# Fitting a minibinder to a PTS EIIA domain

The target, from a Lactobacillaceae PTS EIIA type-1 domain-containing protein: MGLFSKKVELFAPVDGDLKPISEAGDELFASKAMGDGFVVIPTSNSIYSPVKGKIVSVFPTKHALTIKNGKFEYLLHLGIDTVELNGKGFDIKVSEGDSVDENTLLGTVDFDFVKKSDKKADVMLICTNLKDSQKVSLDGLDQVGHSNKIGVIN

The starting 64-residue minibinder: MKFDFRFTEEELEILARYYGAFFVKAYQRLEEKAESNPKYRRKAELLYKYLKRQLEVLEKKYLD

In silico complex, binder last:
């Protein structure tokens, strides 16, 4: 493919084990009811942007963010059922309107605390407005480092 | 068929304020479509059950 057909690139938001969204730890996400995407099971605490784009919102309890780039909207969801933690263990350093890319630190999550609180640590990126003809295509399923290019939207 | 997995206005306000308006909007879009399309009925049910679980946690922390 030449430059004229370049696809939207997706990047690992955190160091860890990359899995398809169908392996997420909650059926809502695993069923793709919220859209196609991926999961990283984290081995580190620093969260980077999984796309080049702009922050649209930061959730009240800091457990998720939304990002846009062009026509695509993304949910970056930090752990499962983590609203119960009420922001404890989450330190988000970006705000609505901020421009971000794969090298932008979004914040940190204390995943040891999350797991000790009996919560799954799945870090999920979901593109929420894909057309039926579009999907997330991953370059491979393996251990990844933050900011690695790991896939595209087809 | 009529979609039966519904929140009250008060419940949606709690979810939007304390969880995130994004998920409330997603639920509302799926609920509207679920009235006429079985594909969206399953997705709406999953989102309802997920948000119901979050709402129960929020109600214990902020309203009881």
């Amino acid at each position: 493919m030449g430059l004229f057909s370049k696809k939207v690139e997706l990047f690992a938001p955190v160091d860890g084990d990359l899995k398809p969204i169908s392996e997420a730890g909650d059926e809502l996400f695993a069923s793709k009811a919220m859209g196609d995407g991926f999961v990283v099971i984290p081995t580190s605490n620093s969260i980077y942007s999984p796309v080049k784009g702009k922050i649209v919102s930061v959730f009240p309890t800091k457990h998720a963010l939304t990002i846009k780039n062009g026509k695509f909207e993304y949910l970056l969801h930090l752990g499962i059922d983590t609203v119960e933690l009420n922001g404890k263990g989450f330190d988000i350093k970006v705000s609505e309107g901020d421009s971000v890319d794969e090298n932008t630190l979004l914040g940190t999550v204390d995943f040891d605390f999350v797991k000790k609180s009996d919560k799954k640590a799945d870090v999920m990126l979901i593109c929420t407005n894909l057309k039926d003809s579009q999907k997330v295509s991953l370059d491979g399923l393996d251990q990844v480092g933050h900011s690695n290019k790991i896939g595209v939207i087809n | 068929m009529k979609f039966d997995f519904r929140f009250t206005e008060e419940e949606l306000e709690i979810l939007a304020r304390y969880y995130g308006a994004f998920f409330v909007k997603a639920y509302q879009r799926l609920e509207e479509k679920a009235e006429s399309n079985p594909k969206y009925r399953r997705k709406a049910e999953l989102l309802y059950k997920y948000l119901k679980r979050q709402l129960e946690v929020l109600e214990k922390k902020y309203l009881d």

The site centred on the target's hydrophobic L28, M34, F59 and L75, alongside H63 and H77, with acidic residues such as E27, E73 and D81 around them. The binder met it with three helices. All structures and outcomes here were computed, and none was measured. Each candidate was made by mutating the best binder so far, called the parent.

## Around the hydrophobic centre

The first candidate carried Y19I in helix 1, where the tyrosine touched target H63 and V83 and hydrogen-bonded to H77. It came out behind in the prediction. The binder shifted, and isoleucine lay against target F59, apparently a poor substitute for those contacts.

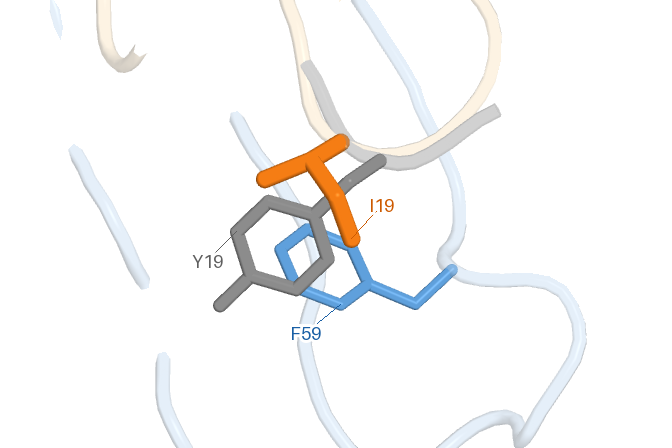
Y19I near target F59, with the old binder overlaid on the new pose (old side chain gray, new orange, target blue). Throughout, dashed lines are the polar contacts of just the one model drawn; a bond that most other predictions lack is treated as absent in the text.

Y50F removed a hydroxyl from helix 3, where the tyrosine rested on target D26, L28 and F29 and hydrogen-bonded to H77. The prediction hardly moved, and the parent stayed. Phenylalanine kept the packing without the bond, suggesting that the ring mattered more.

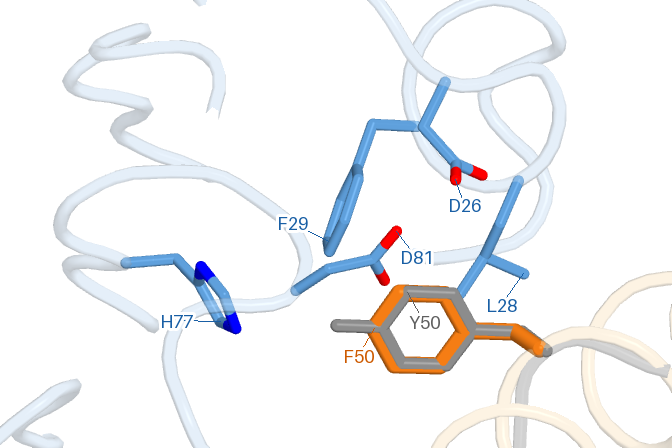
Y50F among target D26, L28, F29 and H77.

F22I replaced a helix 2 ring that contacted target F59, T66, L75 and T128. This candidate was more likely to bind, by the model, and became the parent. Isoleucine kept all but F59, while binder K25 gained a salt bridge to target E73 and binder R29 bonded to the backbone of target T128. The smaller side chain may have let helix 2 settle closer.

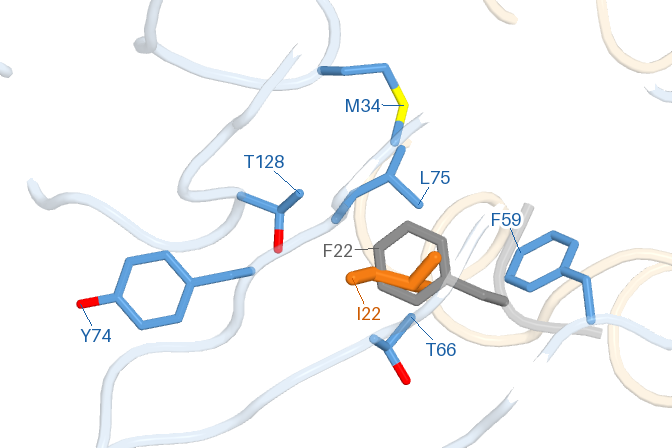
F22I with target F59, T66, L75 and T128.

Q54E put a charge on helix 3, where glutamine now only grazed target V83. It was predicted to be very harmful. Glutamate hydrogen-bonded to target H63 and packed against V83, while contacts with target F29, K32 and D132 were lost elsewhere. That mixed exchange does not readily explain the size of the drop.

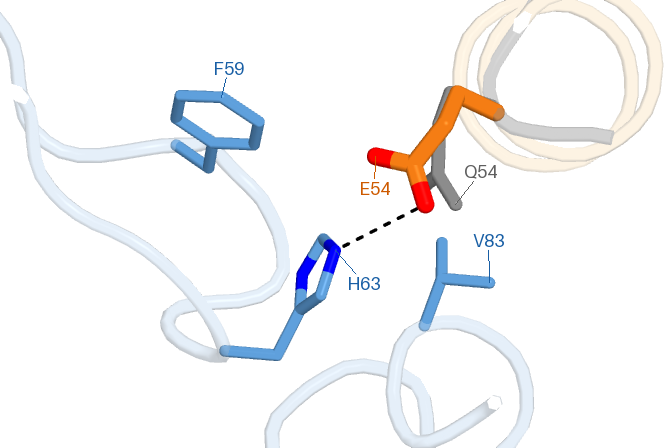
Q54E near target F59, H63 and V83, with the old binder overlaid on the new pose.

F23L, R42F and L46A came together. Binder F23 sat among target F29, M34, F59 and L75, while the other two touched target E27, the arginine only lightly. The candidate fell far behind in the prediction. The pose moved, leucine kept only target F59, and the other new residues made little or no contact, so lost packing was a plausible cause.

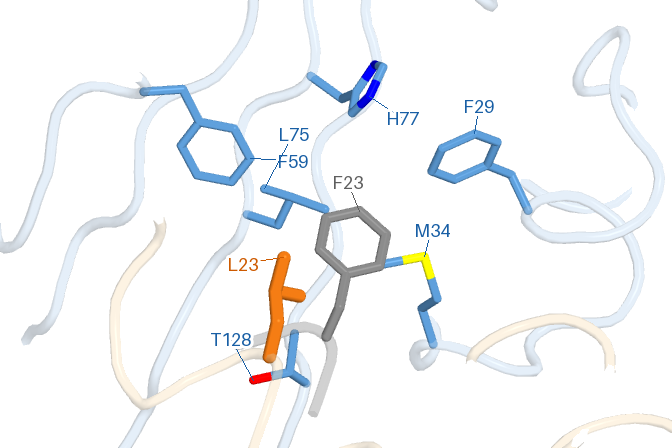
F23L among target F29, M34, F59 and L75.

K61N changed a lysine near the end of helix 3 that had no stable partner. It was predicted to be harmless but no improvement, and was not kept. Asparagine hydrogen-bonded to target N86, a gain perhaps offset by losses elsewhere.

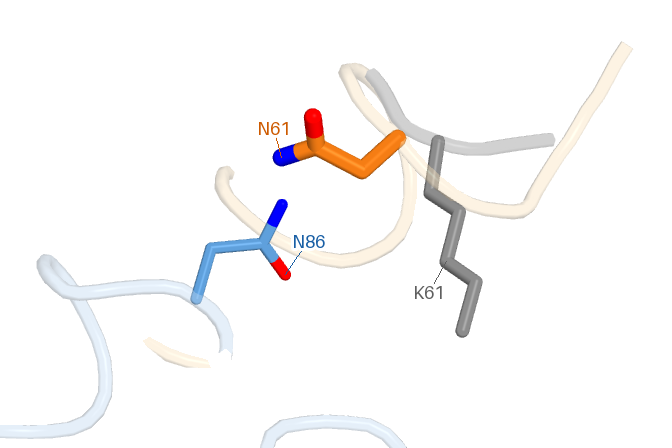
K61N beside target N86, with the old binder overlaid on the new pose.

Y19I returned on the F22I parent, whose tyrosine only brushed target F59 and V83. By the model, binding was again less likely. Isoleucine merely skimmed target F59, and the contacts offer little explanation.

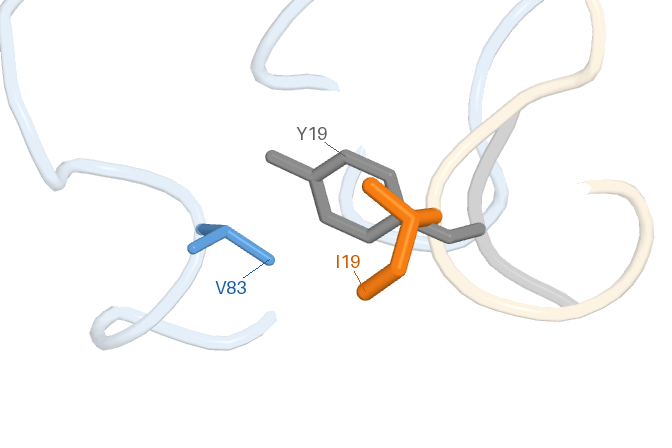
Y19I near target V83.

The next candidate combined Y19I, F23I and Q54E. Of the old residues, only F23 was firmly engaged, against target F29, M34, F59 and L75. The trio came out ahead in the prediction and was carried forward. In a shifted pose, binder I19 lay on target F59 and made a backbone hydrogen bond with S57. Binder I23 met target T66 and L75, and binder E54 contacted target F59 and V83 while bonding to H63. Two of these mutations had been unfavorable alone, so their value probably depended on the new pose.

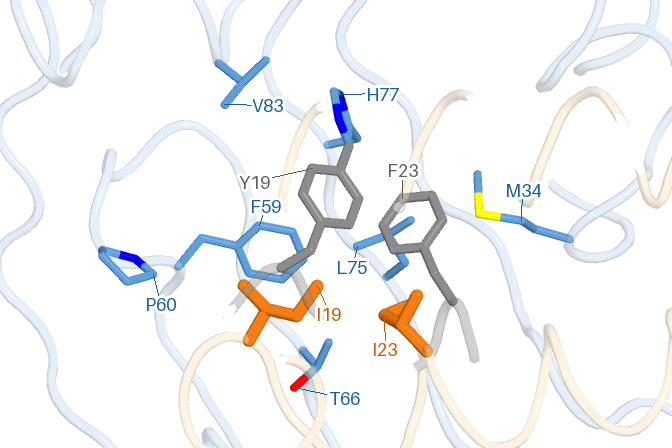
F23I and Y19I with target F59, P60, T66 and L75.

## The faces of helices 2 and 3

A26L and R29E altered helix 2, where alanine grazed target T128 and arginine bonded to that residue's backbone and touched N129. The pair was predicted to be harmful. Leucine reached target M34, but glutamate found no partner, and the salt bridge to target E73 disappeared. The lost polar contacts may have outweighed the new packing.

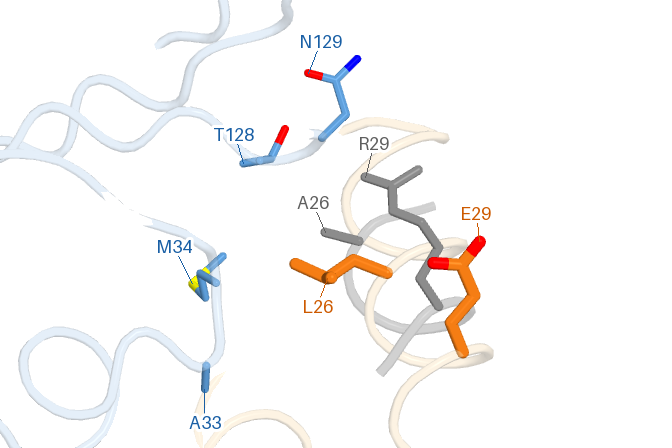
A26L and R29E near target M34, T128 and N129.

K25R, A26Q and Y50S changed, respectively, the salt bridge to target E73, the light contact with target T128, and the ring against target L28 and H77. Binding became much less likely, by the model. Arginine preserved the bridge and glutamine reached target A33 and M34, but serine scarcely met L28. The missing ring is the likeliest cause, though it was not tested alone.

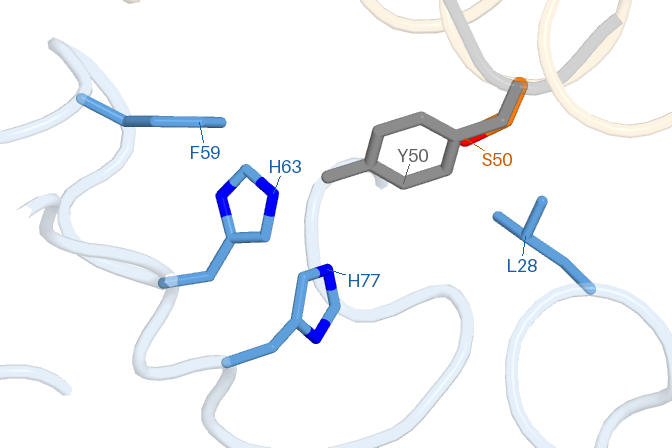
Y50S with target L28, F59, H63 and H77.

Next came G20L, K61H and Y62V. The loop glycine brushed target S57, lysine lay on target N86, and tyrosine covered target P60 and T61, bonding to the P60 backbone. The prediction put this candidate far behind. Leucine reached target V56 and T66, but binder I22 lost both, and the backbone bond to target S57 vanished. Histidine kept N86 and valine only P60. Both loop crowding and the lost ring could have contributed.

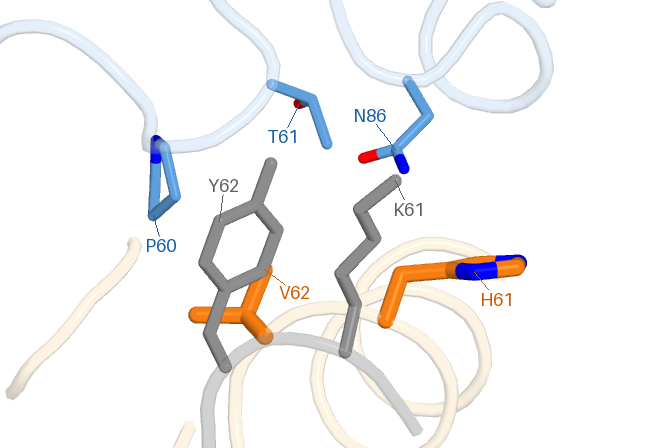
Y62V and K61H beside target P60, T61 and N86.

E54W replaced the glutamate that bonded to target H63 and touched F59 and V83. It came out behind in the prediction. Tryptophan kept that packing and added target P60 and T61, but gave up H63. In this pose, the polar bond may have been worth more than bulk.

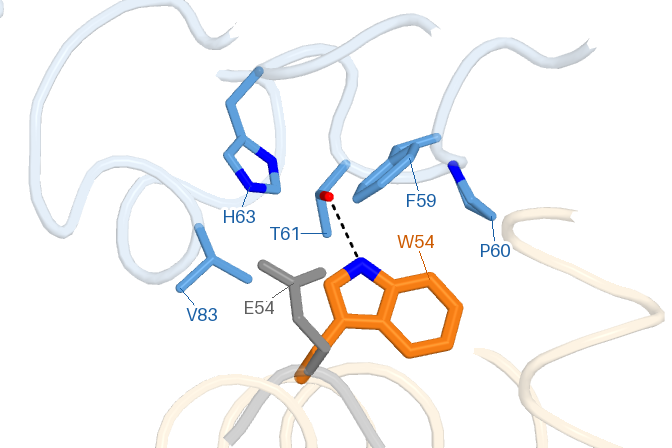
E54W among target F59, P60, T61, H63 and V83.

## The helix ends and the rim

A21P and K61N changed an alanine with no steady contact at the start of helix 2 and the lysine on target N86. The pair was predicted to be helpful, giving a new parent. Proline packed against target V56, and although asparagine only grazed target N86, binder Y62 gained a hydrogen bond to it. Proline often suits a helix's first turn and may have steadied this one, but neither mutation was tested alone on this parent.

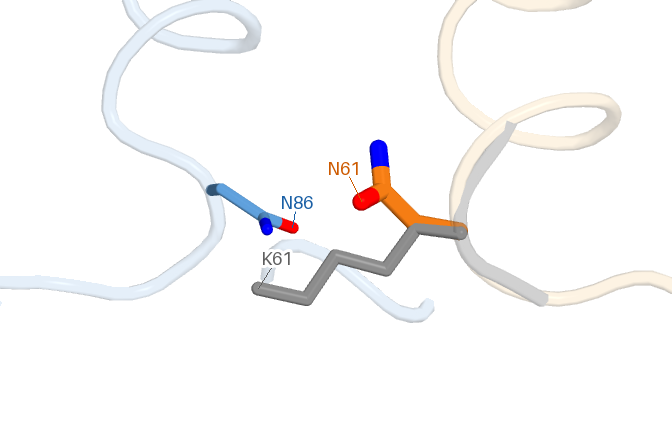
K61N next to target N86.

K25Q, K43R and L47M followed. Binder K25 paired with target E73, binder K43 touched target A33 and bonded to the S31 backbone, and binder L47 rested on target L28 and M34. The prediction was about level, so the parent stayed. Glutamine only brushed E73, arginine kept A33 and methionine kept M34. New packing elsewhere on target L75 and M34 may have compensated.

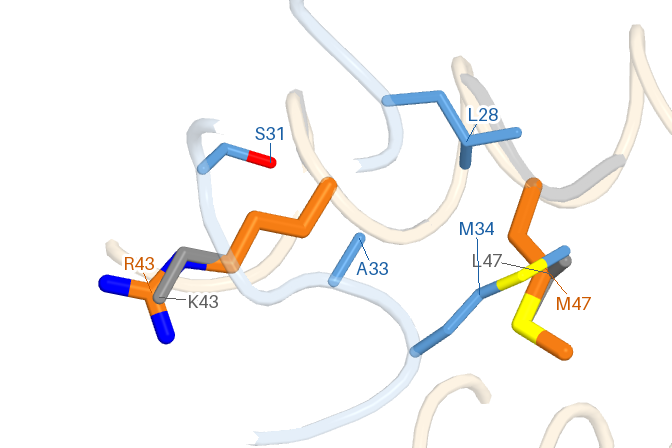
K43R and L47M with target L28, S31, A33 and M34.

L30W and L46Y enlarged two leucines, the first on target A33 and the second on target E27 and L28. This candidate was less likely to bind, by the model. Tyrosine added A33, but tryptophan hardly reached it, and contacts with target S31 and N129 were lost. The larger rings may have displaced their neighbours.

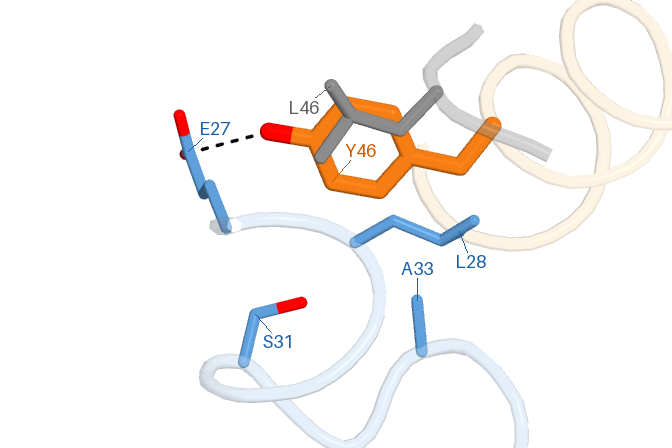
L46Y near target E27, L28, S31 and A33.

I22V and A26E changed the isoleucine nestled among target V56, T66, E73 and T128, and the alanine grazing T128. Together they were predicted to be harmful. Valine lost target V56 and glutamate lay against target M34, suggesting a looser fit and a charge poorly matched to a hydrophobic neighbour.

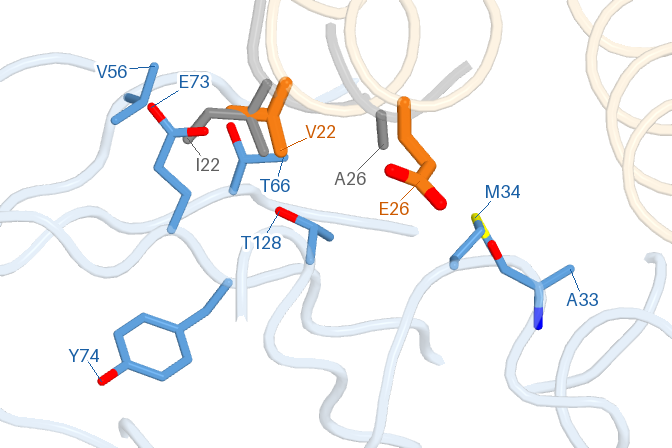
I22V and A26E with target M34, V56, T66, E73 and T128.

R42E, L58V and N61E ran along helix 3, where the old residues made a salt bridge to target E27, packing on P60 and a light touch on N86. The candidate drew roughly even in the prediction and was not kept. The bridge disappeared and the other two contacts were faint, so these edge positions probably contributed little.

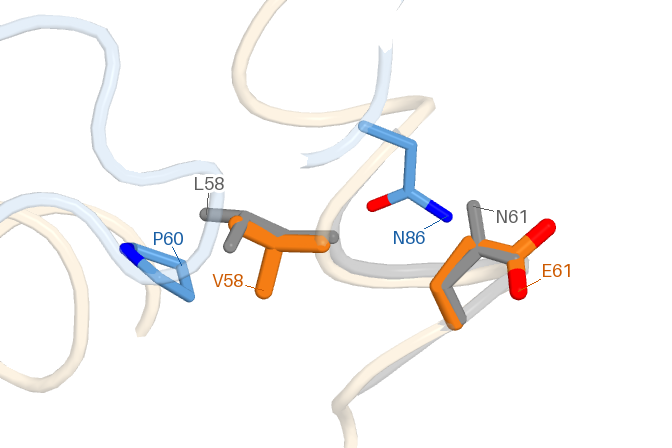
L58V and N61E beside target P60 and N86.

G20N, K43V and L46H replaced the glycine near target S57, the lysine on target S31 and A33, and the leucine on target E27 and L28. By the model, this candidate was far less likely to bind. Asparagine bonded to target T66 and histidine to target D26, but valine made only glancing contacts, and binder P21 and I22 both left target V56. As with G20L, a side chain in the loop may have unseated helix 2.

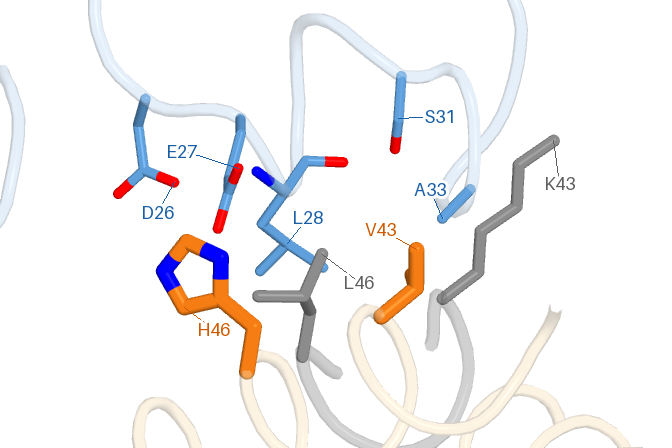
L46H and K43V near target D26, L28, S31 and A33.

I22N, L30V and Y50T changed the isoleucine among target V56, T66, E73 and T128, the leucine on target A33, and the tyrosine on target L28 and H77. The result came out far behind in the prediction. Asparagine lost V56 and T128, valine only skimmed A33, and threonine lost H77. Weakening hydrophobic packing on two helices at once was the probable cost.

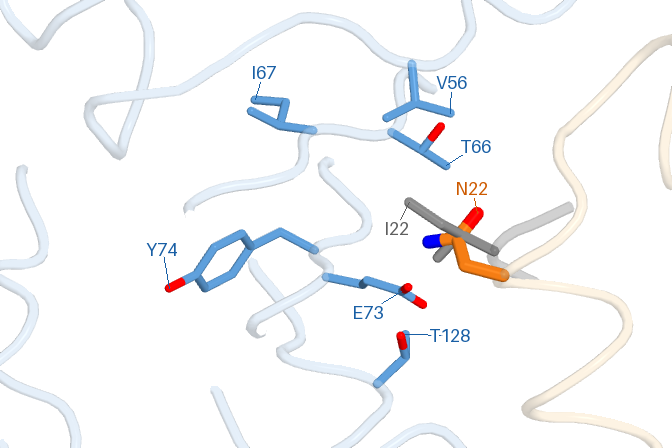
I22N among target V56, T66, E73 and T128.

## What the target wants

The best design carried Y19I, A21P, F22I, F23I, Q54E and K61N. It was far more likely to bind than the start, by the model, and its interface was predicted with confidence.

Its sequence: MKFDFRFTEEELEILARYIGPIIVKAYQRLEEKAESNPKYRRKAELLYKYLKRELEVLEKNYLD

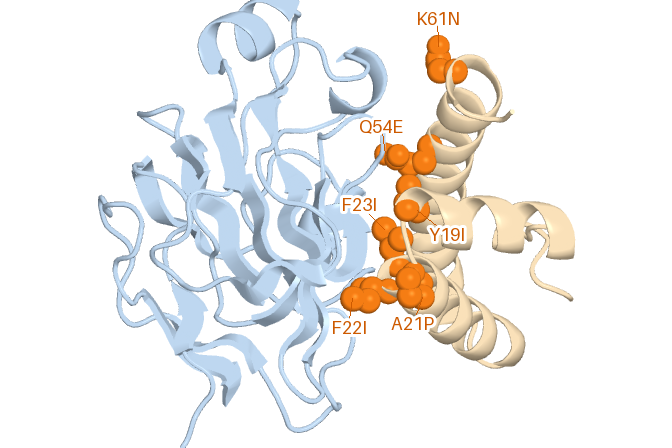
The whole complex, with the target pale blue, the binder pale orange and side chains that differ from the start as orange spheres.

The predictions favored compact hydrophobic residues where helix 1 turns into helix 2. Binder I22, against target V56, T66, E73 and T128, had the clearest individual support. Binder I19 on target F59, P21 on target V56 and I23 on target M34 succeeded within combinations.

On helix 3, they favored an aromatic ring at position 50 against target L28 and H77, with hydrophobic residues at 46 and 47 beside it and Y62 over target P60. The preferred polar contacts joined binder R29 to the target T128 backbone and binder E54 to target H63, although E54 was favorable only in the company of I19 and I23.

Changes at binder positions 42, 58 and 61 could be tolerated. The predictions went against candidates that replaced G20, put a small polar residue at 22 or 50, enlarged A26, or added bulky rings at 30, 46 or 54, though most of that evidence came from grouped mutations. New hydrogen bonds did not rescue candidates that lost packing at these key positions.